Interviewer: How does a nanobody grip a helical surface that mixes aromatic rings and methionines with charged side chains? That is the problem posed by this site on the Eclunavirus tape measure chaperone.

The target is: MAKMKLTIKKRPNFNLKLELQMPDTDDLAVVNLTVEHRKAKELGALFNAPPEERLDDVTFFKEFVKGWDLEEEFNDENIREVIEWFPNIMVTFTYEYMKALTGQRVKN

The starting nanobody is: EVQLVESGGGLVQAGESLRLSCAASGSIDHIIQMGWYRQPPGKQREGVAAIIFDEDTNYAESVKGRFAISKANAKNTVYLQMNSLRPEDTAVYYCKVLIYRYWYWGQGTQVTVSS

Folding the sequences together gives this model.
């Protein structure tokens, strides 16, 4: 297993695989997202925003996600379609993303 | 939308145990953070225990070694095991969960510990 020296420089974007439950099969639907590595303070600000400062779902998704492996183009209209067709995607995404960043505690 | 209902409170003697349950109306898979809070009589609500991603647990200093937080996904339920109870543990206990970017609170269950 290779090791790398810890650095405080901005980290590269990384792949986040989501597996979504489908209503018509036991198989999982898979999407691979390209996501930005965000700092704990930035995550706290976005997740703990008061109701009047909360971003809509599409804008919130784009704060972290920069691309995907779906056939459809990565843009606001298609992101909205995905969220509407797969309402659990936002729950799954935020869980897996936060877990990938070492499970930082979200205080409130 | 998730609704939470606490149960398992009651009147107990000092030194006894209680297990609080927090039943969820929906799946509790993908809970980012779950916790138990309590409000003692005439005091502000305070944190008791939290679990993050089913991995990291945190406890208030006053309950360490006595209380344990857990969940059972198959039952959509979050638990707080409270051992070696003391009169100062008397409070209304609330469960709280973070799913996506929304915090959900239970209505509370009363725990009263007599000496």
């Amino acid at each position: 297993m290779a090791k790398m020296k810890l650095t405080i420089k901005k980290r590269p974007n990384f792949n986040l695989k989501l597996e979504l439950q489908m209503p018509d099969t036991d198989d999982l639907a898979v999407v691979n997202l390209t996501v930005e590595h965000r700092k704990a303070k930035e995550l706290g600000a976005l997740f703990n925003a008061p109701p009047e400062e909360r971003l809509d779902d599409v804008t919130f998704f784009k704060e972290f996600v920069k691309g995907w492996d779906l056939e459809e183009e990565f843009n606001d209209e298609n992101i909205r379609e995905v969220i509407e067709w797969f309402p659990n995607i936002m729950v799954t995404f935020t869980y897996e993303y936060m877990k990938a960043l070492t499970g930082q505690r979200v205080k409130n | 939308e998730v609704q939470l209902v606490e149960s398992g409170g009651g009147l107990v003697q000092a030194g006894e145990s209680l297990r609080l349950s927090c039943a969820a109306s929906g799946s509790i898979d993908h809970i980012i953070q779950m916790g138990w809070y309590r409000q003692p009589p005439g005091k502000q609500r305070e944190g008791v225990a939290a679990i993050i991603f089913d991995e990291d647990t945190n406890y208030a200093e006053s309950v360490k070694g006595r209380f344990a937080i857990s969940k059972a996904n198959a039952k959509n339920t979050v638990y707080l095991q409270m051992n070696s109870l003391r009169p100062e543990d008397t409070a209304v206990y609330y469960c709280k969960v973070l799913i996506y970017r929304y915090w959900y609170w239970g209505q509370g269950t009363q725990v009263t510990v007599s000496s």

Designer: Every structure here is computed rather than measured, as is every verdict on whether binding improves, declines or holds. Numbering is sequential along each chain, not by an antibody scheme. Each substitution is made in the best nanobody so far, the template.

Interviewer: What does p.Ile52Val/p.Phe53Leu/p.Asn58Val/p.Tyr100Pro do?

Designer: In CDR2, Ile52 and Asn58 lack steady contacts, while Phe53 rests on target Tyr95, Met98 and Lys99. In CDR3, Tyr100 hydrogen-bonds to target Asp57 and lies against Phe60, Met90, Val91 and Thr94. Predicted binding is weaker, with no reliable pose. Losing the tyrosine may contribute, but it isn't isolated.

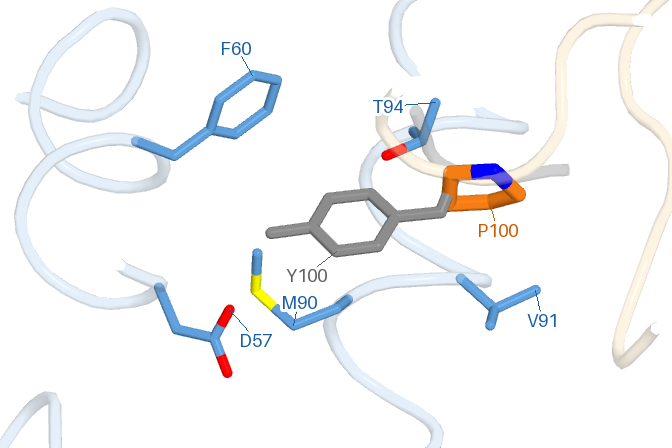
The p.Tyr100Pro site, with the old side chain gray, the new one orange, and target residues including Asp57 and Phe60 blue. Each close-up shows one of several predicted models, with close polar atoms joined by dashes; the text follows the consensus of the predictions, so the two can differ.

Interviewer: And p.Ile32Pro/p.Phe53Leu/p.Leu98Ile?

Designer: Besides Phe53, this replaces CDR1's Ile32, which touches target Thr94 and Tyr95, and CDR3's Leu98, which has no steady partner. The mutant is a poorer predicted binder, its placement uncertain. Proline might distort CDR1.

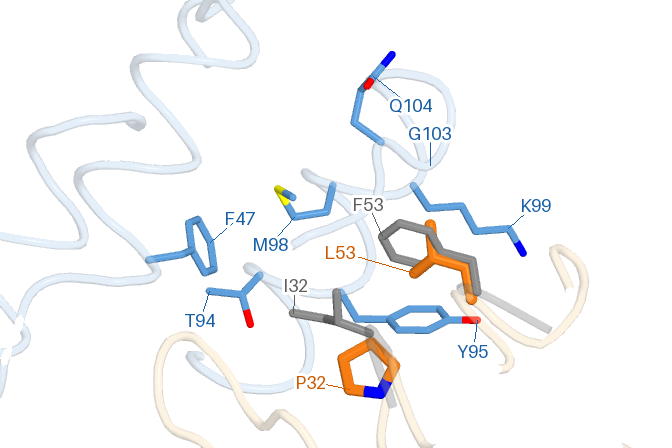
Substitutions p.Ile32Pro/p.Phe53Leu overlaid on the template pose, near target Thr94, Tyr95 and Met98.

Interviewer: What about p.Phe53Val alone?

Designer: Removing the ring from target Tyr95, Met98 and Lys99 is predicted to destabilize the complex. No clear pose emerges; perhaps valine reaches the helix poorly in this template.

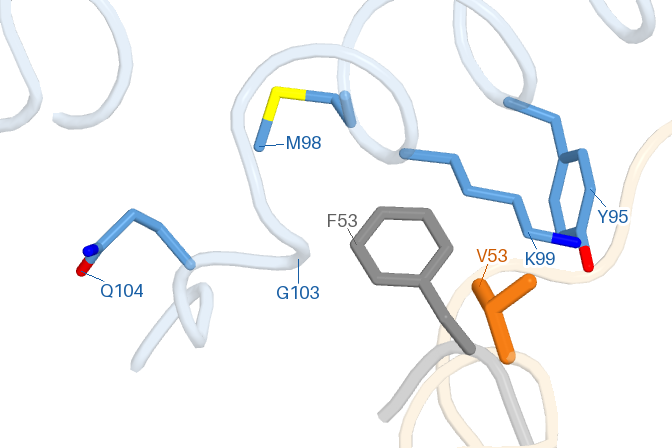
Substitution p.Phe53Val overlaid on the template pose, near target Tyr95, Met98 and Lys99.

Interviewer: And p.Ile52Glu?

Designer: Ile52 has no steady target contact. Predicted binding is weaker and the pose unresolved, which the contacts don't explain.

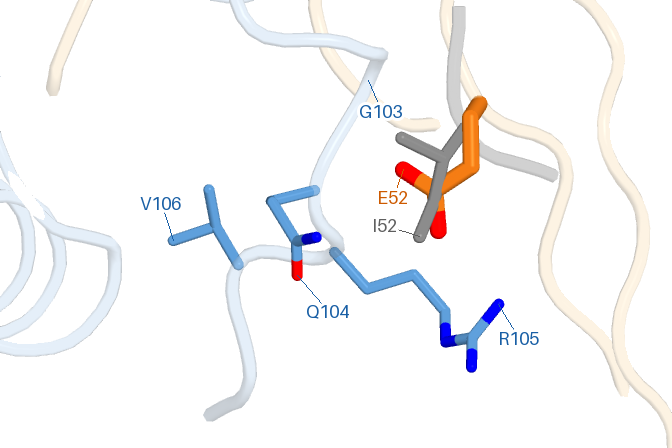
Substitution p.Ile52Glu overlaid on the template pose, near target Gln104 and Arg105.

Interviewer: How does p.Lys96His fare?

Designer: Lys96, at the base of CDR3, also lacks a steady partner. This is a poorer predicted binder, with no dependable pose or evident cause.

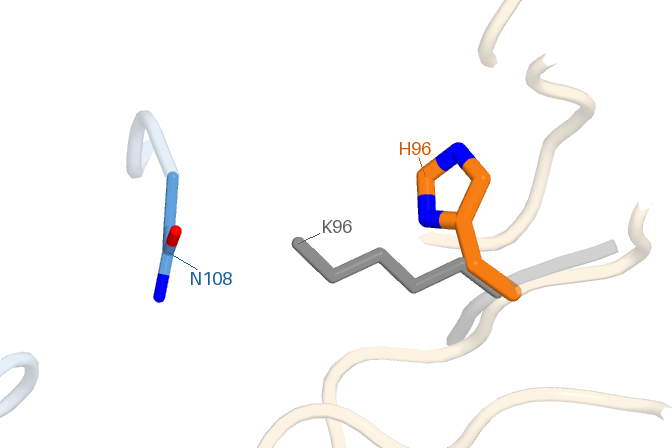
Substitution p.Lys96His overlaid on the template pose, near target Asn108.

Interviewer: And p.Gln33Tyr/p.Tyr100Ile/p.Arg101Gly?

Designer: CDR1's Gln33 makes no steady contact. Arg101 joins Tyr100 at target Asp57, forming a salt bridge, and also touches target Phe60 and hydrogen-bonds to the Leu55 backbone. Predicted binding is weaker. The pose is uncertain, but neither new CDR3 side chain can bond to aspartate, a plausible cost.

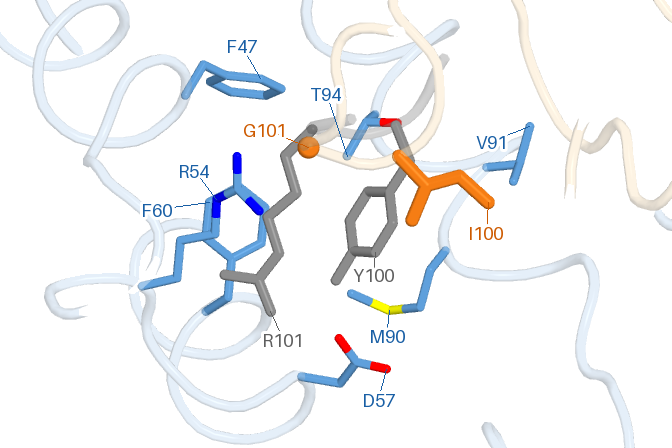
Substitutions p.Tyr100Ile/p.Arg101Gly overlaid on the template pose, near target Asp57 and Phe60.

Interviewer: What comes of p.Leu98Val?

Designer: Leu98 has no steady hold on the target. Predicted binding is stronger, and this becomes the template. Val98 has no steady contact either, but binder Ile32 gains target Met98 and binder Trp103 gains target Asn48, while binder Ile99 and Tyr100 lose some packing. The effect seems indirect, perhaps through loop shape.

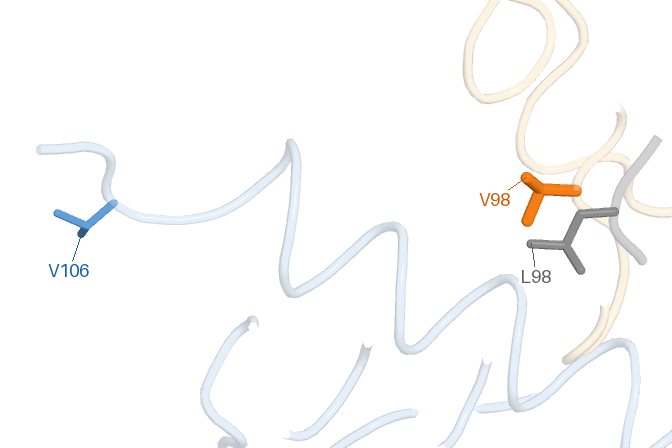
Substitution p.Leu98Val, with target Val106.

Interviewer: And p.His30Asn/p.Tyr100Phe/p.Arg101Phe?

Designer: CDR1's His30 lies against target Val91 and Tyr95, and the other two bond to target Asp57. Predicted binding is far weaker, without a trustworthy pose. Phenylalanine offers neither hydroxyl nor charge, probably leaving the aspartate unpaired.

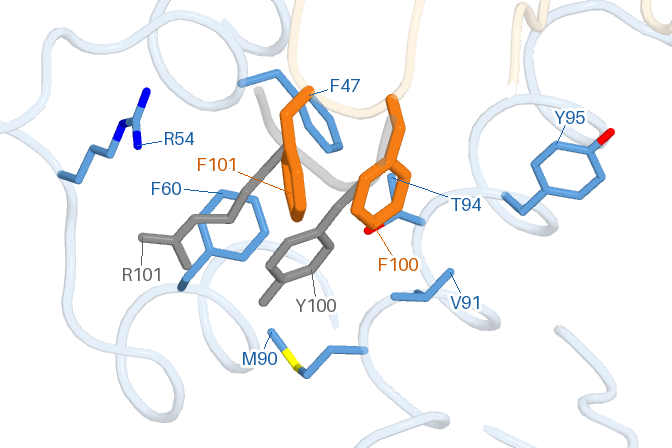
Substitutions p.Tyr100Phe/p.Arg101Phe, with target Phe47, Phe60 and Met90.

Interviewer: What about p.Arg101Trp by itself?

Designer: Here Arg101 touches target Phe47 and Phe60 alongside its bonds to Asp57 and Leu55. The substitution is predicted to destabilize the complex greatly, and no pose is convincing. Aromatic bulk apparently cannot replace arginine's charge and hydrogen bonding.

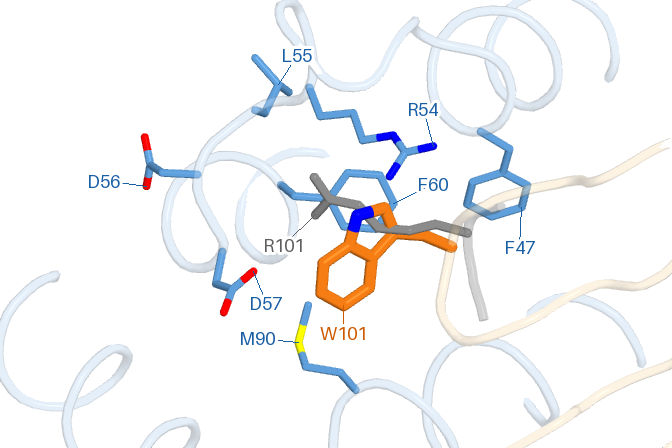
Substitution p.Arg101Trp, with target Leu55, Asp57 and Phe60.

Interviewer: And p.Asp29Ala/p.Ile32Leu/p.Glu55Ile?

Designer: Asp29 grazes target Val91, Ile32 meets target Tyr95 and Met98, and CDR2's Glu55 forms a salt bridge with target Lys99. The mutant is a better predicted binder, so all three carry forward. The pose shifts: Leu32 nestles among target Phe47, Thr94, Tyr95 and Met98, Ile55 reaches target Thr102, and Ala29 grazes target Tyr95. Binder Gln33 and Lys96 gain hydrogen bonds to target Asn48, though Arg101 and Tyr102 in CDR3 lose packing. The new contacts may together outweigh the lost salt bridge.

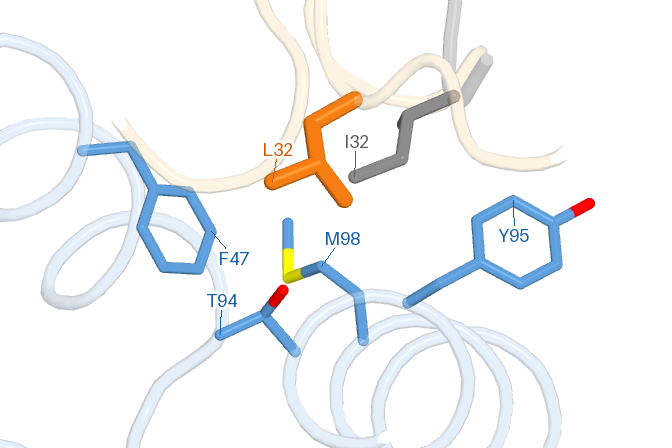
Substitution p.Ile32Leu, with target Phe47, Thr94, Tyr95 and Met98.

Interviewer: How about p.Phe53Pro/p.Ile55Pro/p.Tyr100Gln/p.Tyr102Trp?

Designer: Phe53 and Ile55 cover the target helix from Tyr95 to Thr102, Tyr100 bonds to target Asp57, and Tyr102 touches target Val91. Predicted binding is much weaker, with no settled pose. Two prolines could deform CDR2, and glutamine gives up aromatic packing.

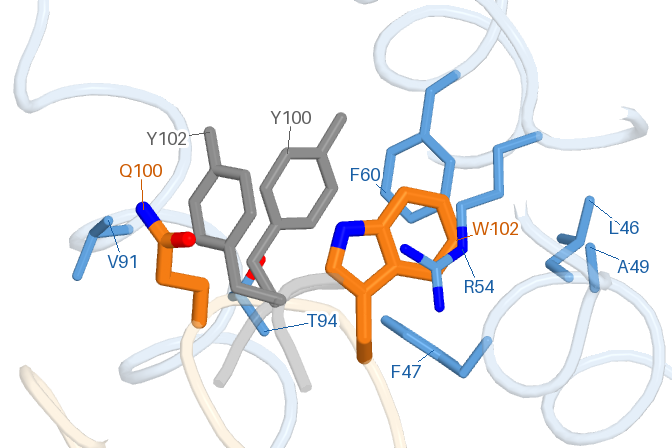
Substitutions p.Tyr100Gln/p.Tyr102Trp, with target Arg54, Phe60 and Val91.

Interviewer: And p.Tyr100Asp alone?

Designer: Tyr100 bonds to target Asp57, its ring against Phe60, Met90, Val91 and Thr94. This is a poorer predicted binder. Asp100 keeps target Val91 and hydrogen-bonds to Thr94, but misses the others. It is probably too short, and its charge may repel target Asp57.

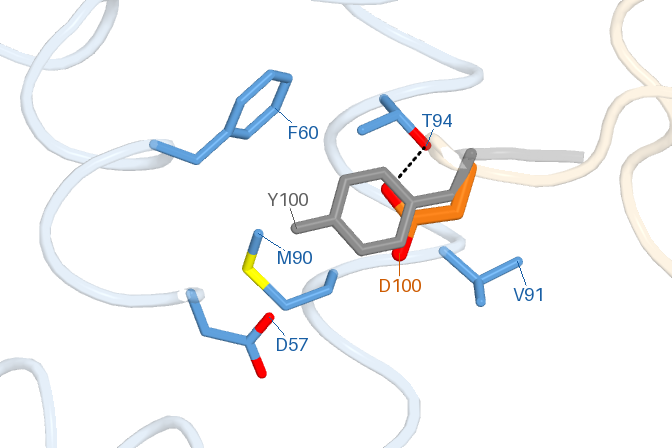
Substitution p.Tyr100Asp, with target Asp57, Val91 and Thr94.

Interviewer: What does p.His30Tyr/p.Ile31Ala/p.Val98Leu do?

Designer: His30 sits on target Val91 and Tyr95, Ile31 brushes that tyrosine, and Val98 skims target Phe47 and Asn48. Predicted binding is essentially unchanged, so the template stays. Tyr30 and Ala31 keep the same partners, and Leu98 has no steady one. The bonds to target Asn48 disappear while binder Arg101 regains target Phe60, so gains and losses may cancel.

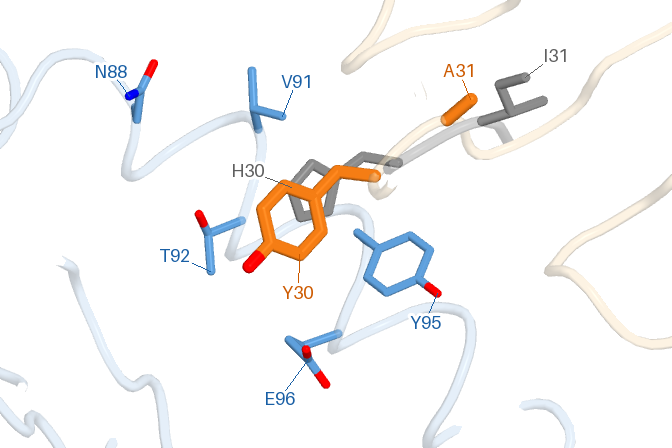
Substitutions p.His30Tyr/p.Ile31Ala, with target Val91, Thr92 and Tyr95.

Interviewer: And p.Ile52Gly/p.Tyr100Leu/p.Tyr102His/p.Trp103Phe?

Designer: Ile52 brushes target Met98, and the tyrosines have partners including target Asp57 and Val91. CDR3's Trp103 bonds to the target's Phe47 backbone and lies along Asn48 to Pro50. The mutant is a far poorer predicted binder and cannot be placed reliably. Losing Tyr100 is one likely contributor.

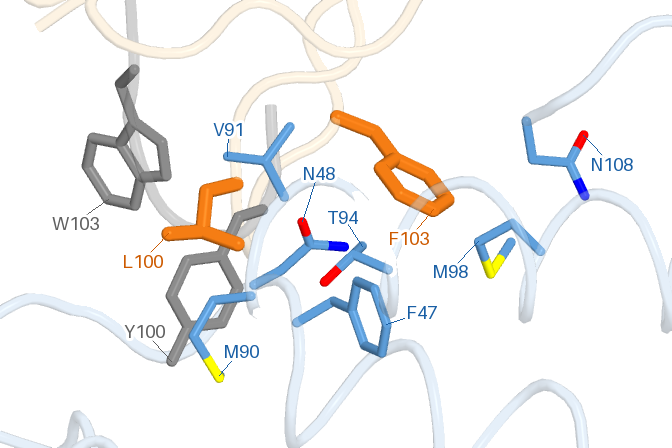
Substitutions p.Tyr100Leu/p.Trp103Phe, with target Phe47, Asn48 and Met90.

Interviewer: What about p.His30Tyr/p.Ile31Ala/p.Phe53Val/p.Trp103Asn?

Designer: His30 and Ile31 adjoin target Tyr95, Phe53 covers target Tyr95, Met98, Lys99 and Thr102, and Trp103 holds target Phe47 to Pro50. Predicted binding is far stronger, making this the template. In a shifted pose, Tyr30 adds target Thr92, Val53 keeps all the ring's partners, and Asn103 has no steady contact. Binder Asp54 now hydrogen-bonds to target Tyr95, binder Ile55 meets target Lys99, and the bonds to target Asn48 go. Valine alone weakened predicted binding in the starting design, so context seems to matter: here it may let CDR2 settle closer. No single substitution can take the credit.

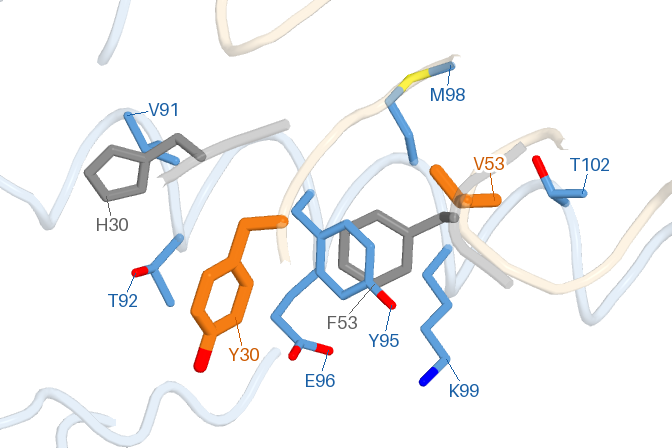
Substitutions p.His30Tyr/p.Phe53Val, with the old binder overlaid on the new pose, near target Thr92, Tyr95 and Met98.

Interviewer: And p.Ala29Lys/p.Tyr30Phe/p.Asp56Pro/p.Arg101Tyr?

Designer: Ala29 and CDR2's Asp56 graze target Tyr95 and Thr102 respectively. Tyr30 covers target Val91, Thr92 and Tyr95, and Arg101 pairs with target Asp57. The set is predicted to destabilize the complex severely. Phe30 loses target Thr92. Tyr101 bonds to the target's Leu55 backbone and touches Phe47, Arg54 and Phe60, but the salt bridge is gone, a likely part of the cost.

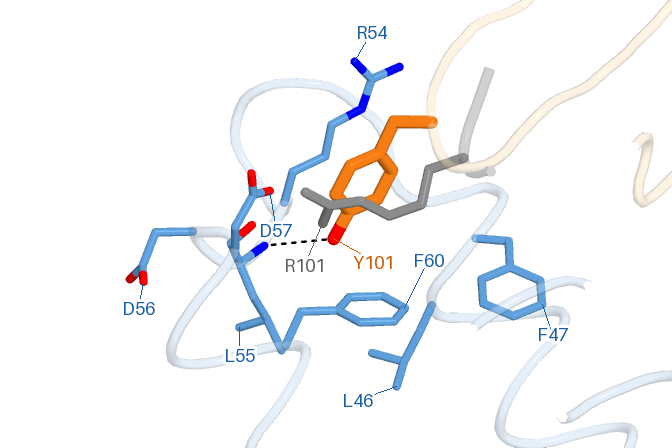
Substitution p.Arg101Tyr, with target Leu55, Asp57 and Phe60.

Interviewer: How does p.Tyr30His/p.Leu32Ile/p.Val53Leu/p.Ile55Val fare?

Designer: These residues line the target helix from Val91 to Thr102, with Leu32 also on target Phe47. Predicted binding is weaker. His30 loses target Val91, Ile32 only skims its partners, Leu53 keeps valine's, and Val55 trades target Lys99 for Gln104. Looser CDR1 packing may be responsible.

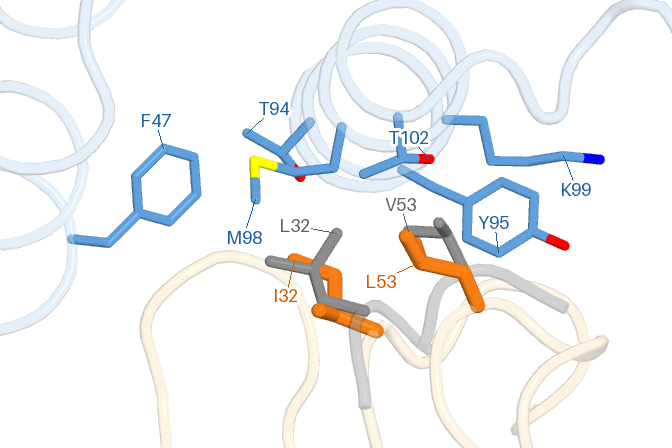
Substitutions p.Leu32Ile/p.Val53Leu, with target Phe47, Tyr95 and Met98.

Interviewer: Which design is best overall?

Designer: The one carrying p.Asp29Ala/p.His30Tyr/p.Ile31Ala/p.Ile32Leu/p.Phe53Val/p.Glu55Ile/p.Leu98Val/p.Trp103Asn. It is a far better predicted binder than the start, with a confidently modelled interface.

Its sequence is: EVQLVESGGGLVQAGESLRLSCAASGSIAYALQMGWYRQPPGKQREGVAAIIVDIDTNYAESVKGRFAISKANAKNTVYLQMNSLRPEDTAVYYCKVVIYRYNYWGQGTQVTVSS

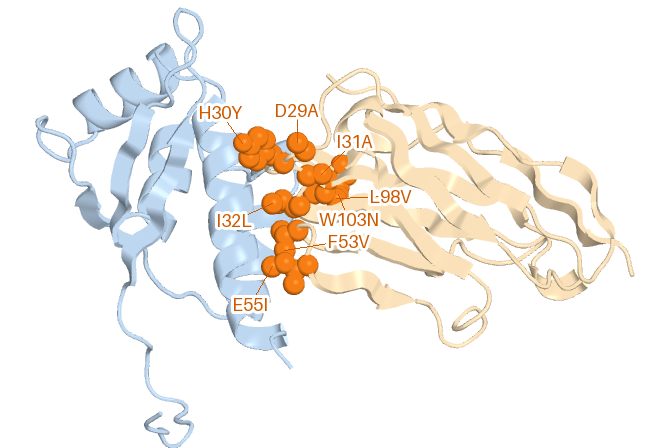
The whole final complex, target pale blue and binder pale orange, with side chains that differ from the start as orange spheres.

Interviewer: So what does this target want from a binder?

Designer: The predictions favor tyrosine at binder position 100 and arginine at 101. Both bond to target Asp57, while the tyrosine ring covers target Phe60, Met90, Val91 and Thr94. Every mutant replacing either is a poorer predicted binder, even with aromatic replacements.

Along the target helix around Tyr95, they favor a combination of binder residues: aromatic Tyr30, aliphatic Leu32, Val53 and Ile55, and Asp54 as a hydrogen-bond partner. Val53 is favored only in company, whereas Val98 helps alone despite little direct contact.

They argue against glutamate at binder position 52, histidine at 96 and, less certainly, loop prolines, which appear only alongside other substitutions.